Mutating an antibody Fv against the RsbRB STAS domain

The target was the STAS domain of the Bacillus subtilis RsbT co-antagonist protein RsbRB: SSPVITLSKSTALLPLVGDIDTERAKFILENTLQACAKRRVEHLLIDLSGVVVVDTMVAHQIFKLIEALNLIGVRSTLSGIRPEIAQTAVQLGIDFSNITIKTNLAQALNYH

The starting Fv, numbered sequentially along each chain (H: heavy, L: light, target residues unprefixed), was: VH: QITLKESGPTLVKPTQTLTLTCTVSGFSLSKSTLHWIRQPPGKALEWLGVINNRGETVYNAAFMSRLTITKDNSKNQVVLTMNNMDPVDTATYYCARLDVDRMILDYWGQGTLVTVSS VL: DIQMTQSPSSLSASVGDRVTITCKASQDIRYNLAWYQQKPGKAPKLLIYDASTRYTGVPDRFSGSGYGTDFTFTISSLQPEDIATYFCQQYARLPDTFGQGTKLEIK

Here is the predicted structure of the unmutated complex.
Amino acid sequence: SSPVITLSKSTALLPLVGDIDTERAKFILENTLQACAKRRVEHLLIDLSGVVVVDTMVAHQIFKLIEALNLIGVRSTLSGIRPEIAQTAVQLGIDFSNITIKTNLAQALNYH
Amino acid sequence: QITLKESGPTLVKPTQTLTLTCTVSGFSLSKSTLHWIRQPPGKALEWLGVINNRGETVYNAAFMSRLTITKDNSKNQVVLTMNNMDPVDTATYYCARLDVDRMILDYWGQGTLVTVSS
Amino acid sequence: DIQMTQSPSSLSASVGDRVTITCKASQDIRYNLAWYQQKPGKAPKLLIYDASTRYTGVPDRFSGSGYGTDFTFTISSLQPEDIATYFCQQYARLPDTFGQGTKLEIK
């Protein structure tokens, strides 16, 4: 599993690392949604810098998580985004106006 | 039911600008993502670009300096514009709809052959 | 860009024969591969997606398999109406890329 790491009272981190297939992505993202709801997280940092390969289906799952988090009042910040993820977001018609994007995790942590 | 149809000129001279229109019916263009793909005679299909429900685009890097994709939801039309045509751009041009749940191109237009020659 | 290499480029077979076509990707695309049928002057028709899933209404004689870089499309018992060009497409990453096609004829 990929644990949600507490950073502060209302902020948590989900570091995604390694080779994540679609089935593992679904499992990680469902557990993350539940953890954020239970811990009353207001802001989730999702770091993708450690993901080896991102295909369209894994990217799709990440954006489904972000949408679900927004519905329960959790803001998302993405870091470590590669061009493949951004292109998938365009195909899906994702509205980036409500998602904060940072080049790397260090910048995401400083931005609060 | 669900249809896509490409229309525009069949003959274009070198250096001219090509404008093709994809007219859709049977689904809401304002909620859809469409791709443009072409097939030169006897060669593999080539992906040109995509336009999403919000009007945002991604272009194939090989064509992006000459390519513009736009849409008009009220007319159910997506428009491909390609500048500075060359004989190597001779191809059948297709528009196709993306099934965003499966990330596959489920419906294609019949295609229109564009010949670029003097 | 991910290169798709399809073989053979053309194929002649008799009605009832088992026909096999292959595609090889230059990079790992997992199962993000589709197979299409295209008859002259007609729109391409999606047959198989996710490497092995038949699209709605596609006859059982059409099947696909593979994962990663090596993929196979099979027609288990060739019918006269199957004369067409068949091609694969990867959709793991943009730009989408396509095999060059296999022209299938009845001998």

All structures and outcomes below were computed predictions about the interface, not measurements.

Round 1 introduced H:L34V/H:M103P/L:Y31R/L:N32H, and predicted binding remained comparable. In CDR-H3, H:P103 kept methionine's packing against T56, M57 and L92 but not Q91. L:R31 lost tyrosine's hydrogen bond to T22, whereas L:H32 preserved the bond to D55 and added packing on D55 and M57. Gains and losses may have cancelled, and the starting design stayed the baseline.

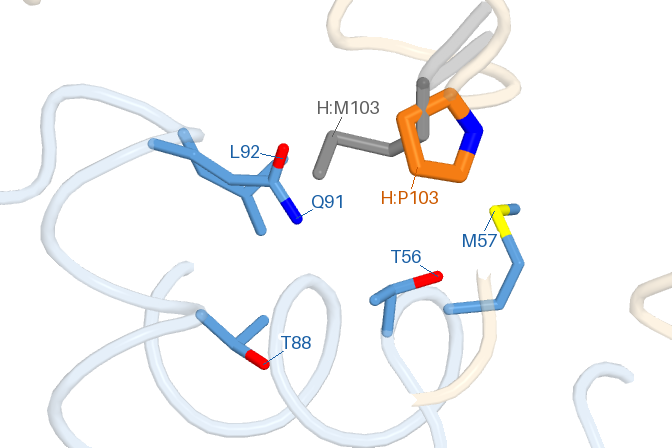
H:M103P near T56, M57, Q91 and L92, with the old side chain gray, the new one orange and target residues blue. In every panel, a dashed line is a polar contact in that particular model; the discussion ignores those that don't recur across predictions.

In round 2, the binder bearing H:H35T/H:R54K/H:L98H/L:A92K was predicted to underperform the baseline severely. It could not be placed reliably on the target, so its new contacts were unknown. H:H35 had hydrogen-bonded to Q91 and H:L98 had packed against it, so disturbing both was one plausible cause.

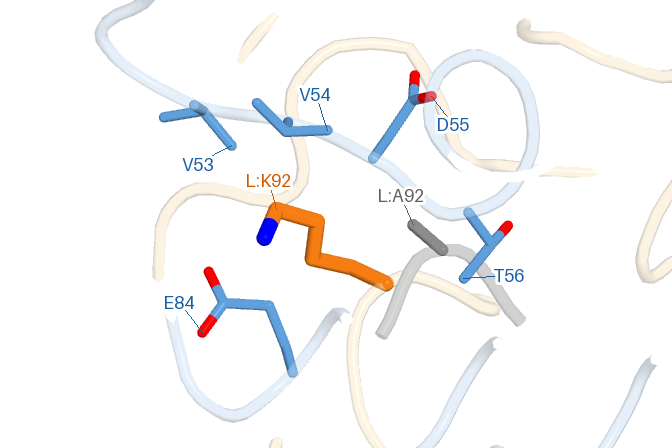
L:A92K near D55, T56 and E84.

Round 3 changed the binder by H:T33R/H:R54T/H:M103Y. A large predicted impairment followed, with no dependable binding geometry. Threonine could not reproduce the salt bridge from H:R54 to D95, and the bulkier replacements for H:T33 and H:M103 may have crowded Q91, which both had contacted.

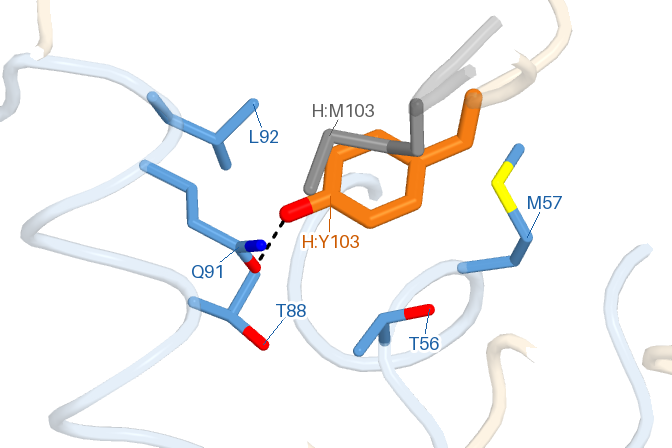
H:M103Y near T56, M57, Q91 and L92.

After H:R102V/H:M103T/L:Y91Q/L:L94S in round 4, modelled binding deteriorated sharply, and the arrangement of the complex became uncertain. H:M103 and L:L94 had both packed against Q91 and its neighbors, and small polar residues probably covered that surface poorly.

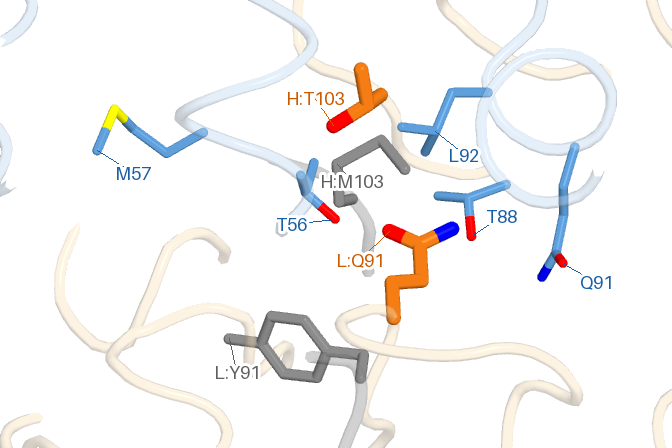
H:M103T/L:Y91Q near T56, M57 and Q91.

The round 5 variant, H:E56D/H:V100I/L:Y91H, outperformed the baseline in the prediction and replaced it. H:D56 still only brushed V90, H:I100 still grazed H60, Q91 and L92, and L:H91 kept the backbone hydrogen bond to T56. Elsewhere, L:R30 gained packing on D21 and H:R54 lost it on G93. These small shifts did not clearly explain the gain.

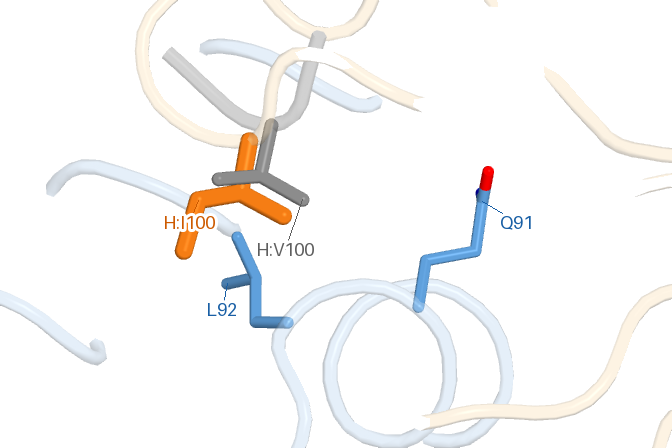
H:V100I beside Q91 and L92.

Round 6 brought H:V58Q/H:R102W/L:R30K/L:L94Y, and the computed result was a severe impairment, without a trustworthy pose. L:R30 had formed salt bridges with D19 and D55 and a hydrogen bond to the I20 backbone. Lysine kept the charge but lacked the branched guanidinium group suited to such a network. Replacing H:V58 and L:L94, both against Q87, could also have mattered.

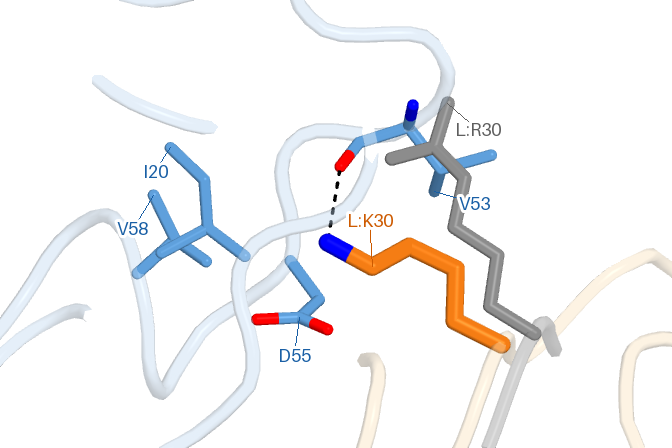
L:R30K near I20, V53 and D55, with the old binder laid onto the new pose.

With H:D56E/L:N32H/L:H91Y/L:D96R in round 7, predicted binding deteriorated slightly. L:H32 again added packing on D55 and M57. L:R96 made a hydrogen bond to Q91 that aspartate had not, but H:H35 lost its own, suggesting competition for the same glutamine. H:N52 also lost packing on V90, as did H:M103 on M57. The baseline stood.

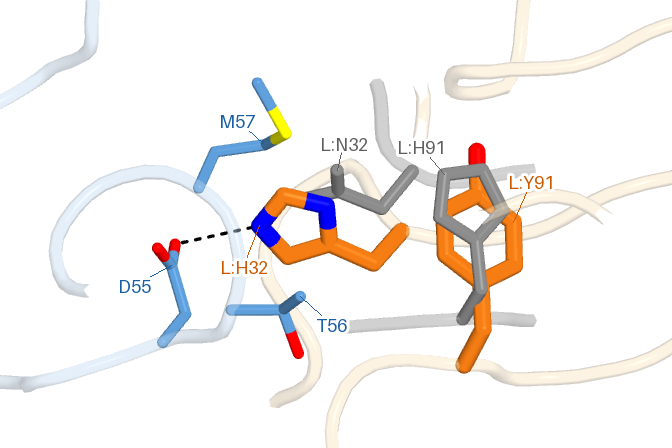
L:N32H/L:H91Y beside D55, T56 and M57.

In round 8, the binder carrying H:M103L/L:A92R/L:R93N/L:L94D fell far below the baseline in the model and had no well-defined placement. The mutated CDR-L3 stretch had contacted T56, E84, Q87 and Q91. Aspartate at L:94 may have been costly because it put a charge where leucine had packed, although no mutation was tested alone.

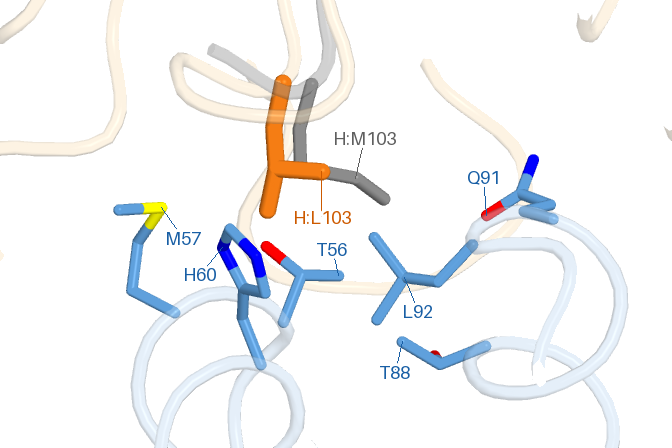
H:M103L near T56, M57, Q91 and L92.

Round 9 made the mutations H:R102N/L:Y31R/L:N32L/L:A92S. Predicted binding was enhanced, and this became the baseline. L:L32 traded asparagine's hydrogen bond to D55 for packing on D55 and M57. L:S92 kept the backbone bond to T56, L:R31 lost the T22 contact, and H:N102 stayed peripheral. Nonpolar contact with M57 plausibly helped, but the gain belonged to the whole set.

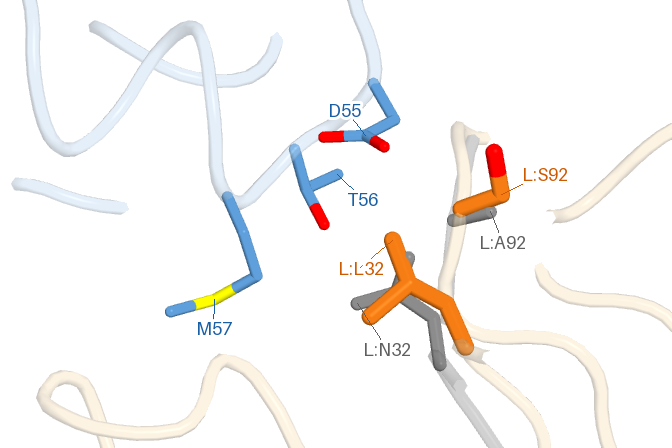
L:N32L/L:A92S beside D55, T56 and M57.

After H:L98Q/H:D101V/H:M103T in round 10, computed binding deteriorated greatly, leaving no reliable complex to inspect. H:D101 had only skimmed M57 and H60, so the likelier cause was exchanging the hydrophobic H:L98 and H:M103 for polar residues around Q91.

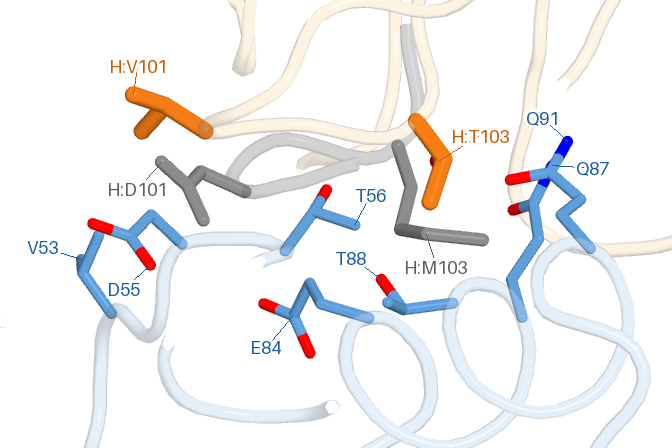
H:M103T/H:D101V near D55, T56, Q87 and Q91, with the old binder laid onto the new pose.

The round 11 binder, bearing H:D56E/H:V58L/H:I100T, was predicted to perform like the baseline and was not kept. H:L58 packed on Q87 and V90 as valine had. H:T100 turned isoleucine's glancing contacts into a backbone hydrogen bond to H60 and packing on L92. L:R31 gained a salt bridge to E23, but H:R54 lost its bridge to D95, perhaps offsetting the gains.

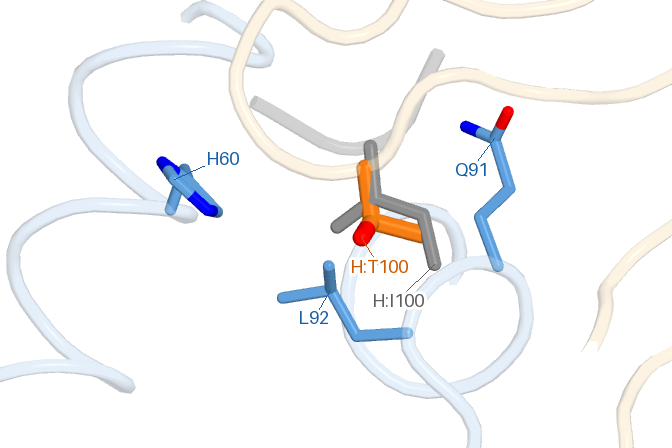
H:I100T beside H60, Q91 and L92.

Round 12 altered the binder by H:S32A/H:L34I/H:V58L/H:I100T, with no net effect on predicted binding. Neither CDR-H1 position made steady target contact before or after. H:T100 again engaged H60 and L92, while H:M103 gained packing on H60 and lost it on T56. The baseline was unchanged.

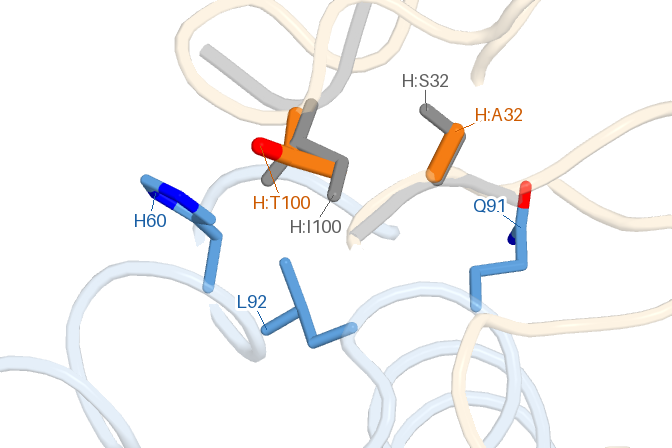
H:I100T/H:S32A with H60, Q91 and L92.

Following H:L98F/H:I100V/H:N102R/L:H91Y in round 13, modelled binding remained comparable, and the baseline held. H:F98 packed on Q91 as leucine had. H:V100 made the same H60 and L92 contacts as threonine, so these did not require a hydroxyl. Possibly cancelling that gain, H:H35 lost its hydrogen bond to Q91 and H:M103 its packing there.

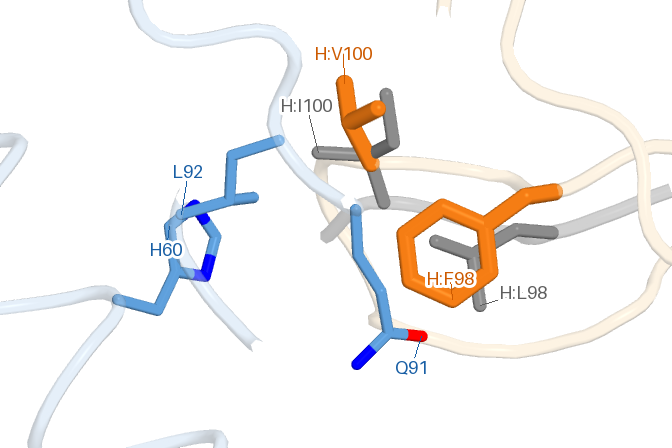
H:I100V/H:L98F beside H60, Q91 and L92.

In round 14, the variant with H:V58L/H:I100V/H:M103V/L:D96L underperformed the baseline in the prediction. H:V103 packed on T56, M57 and H60 but no longer on Q91 and L92, while contacts at the other mutated positions were unchanged. The short, branched valine was probably unable to span both helices as methionine had.

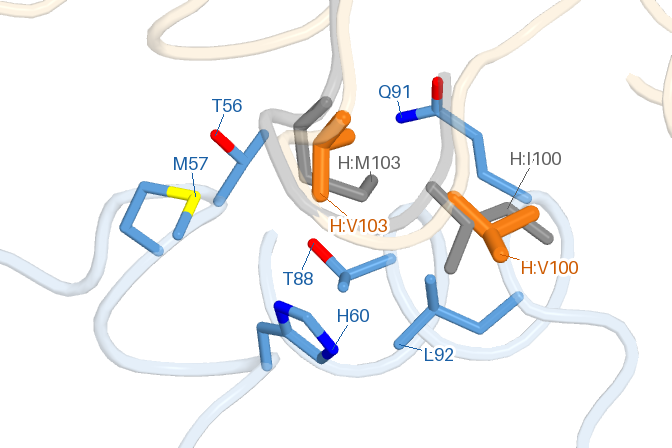
H:M103V/H:I100V with T56, M57, H60, Q91 and L92.

Round 15 applied H:H35N/H:R54S/H:M103W/L:R30Y. A large predicted impairment resulted, and the binding mode was left in doubt. The arginines that had paired with D19, D55 and D95 were gone, the H:H35 partner of Q91 was replaced, and tryptophan may have been too large for methionine's site.

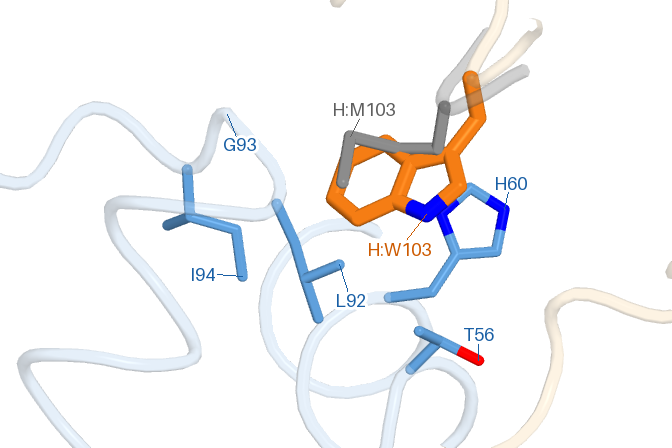
H:M103W near T56, H60 and L92, with the old binder laid onto the new pose.

After H:L34I/H:V58L/H:I100T/L:H91Y in round 16, predicted binding improved, and the set was kept. H:T100 gained the backbone bond to H60 and packing on L92, while H:L58 and L:Y91 preserved their predecessors' contacts. H:M103 added packing on H60, L:S92 a backbone hydrogen bond to T56, and L:R93 a salt bridge to E84. The same heavy-chain mutations had appeared without net benefit in round 12, as had L:H91Y in round 13, so the gain seemed to depend on the combination.

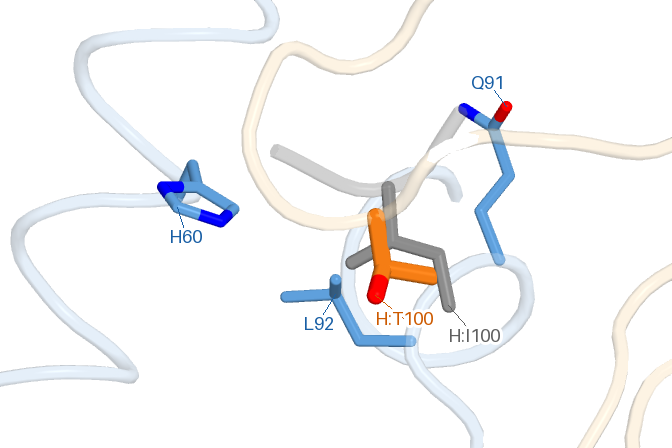
H:I100T with H60, Q91 and L92.

The round 16 design, which built on rounds 5 and 9, was the best overall, with a confidently modelled interface and far better predicted binding than the start: VH: QITLKESGPTLVKPTQTLTLTCTVSGFSLSKSTIHWIRQPPGKALEWLGVINNRGDTLYNAAFMSRLTITKDNSKNQVVLTMNNMDPVDTATYYCARLDTDNMILDYWGQGTLVTVSS VL: DIQMTQSPSSLSASVGDRVTITCKASQDIRRLLAWYQQKPGKAPKLLIYDASTRYTGVPDRFSGSGYGTDFTFTISSLQPEDIATYFCQQYSRLPDTFGQGTKLEIK

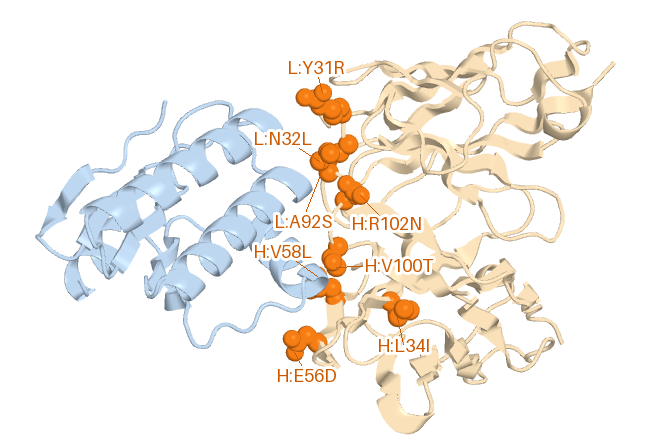
The final complex, with the target pale blue, the binder pale orange and side chains that differ from the start as orange spheres.

Overall, the predictions favored a binder that surrounded Q91, with hydrogen bonds from H:T33 and H:H35 and hydrophobic packing from H:L98, H:M103 and L:L94. The long, flexible methionine also reached T56, M57, H60 and L92. Arginines suited the acidic patches, with L:R30 at D19 and D55, L:R93 at E84 and H:R54 against D95. The best combination placed leucines at L:32 against M57 and at H:58 against V90, while L:91, L:92 and H:100 bonded through their backbones and accepted more than one side chain.

The predictions disfavored sets that put polar residues at H:98 or L:94, removed L:R30 or H:R54, or replaced H:M103, where only the proline-containing variant held level. Because mutations always came in groups, these preferences remained inferences about each position.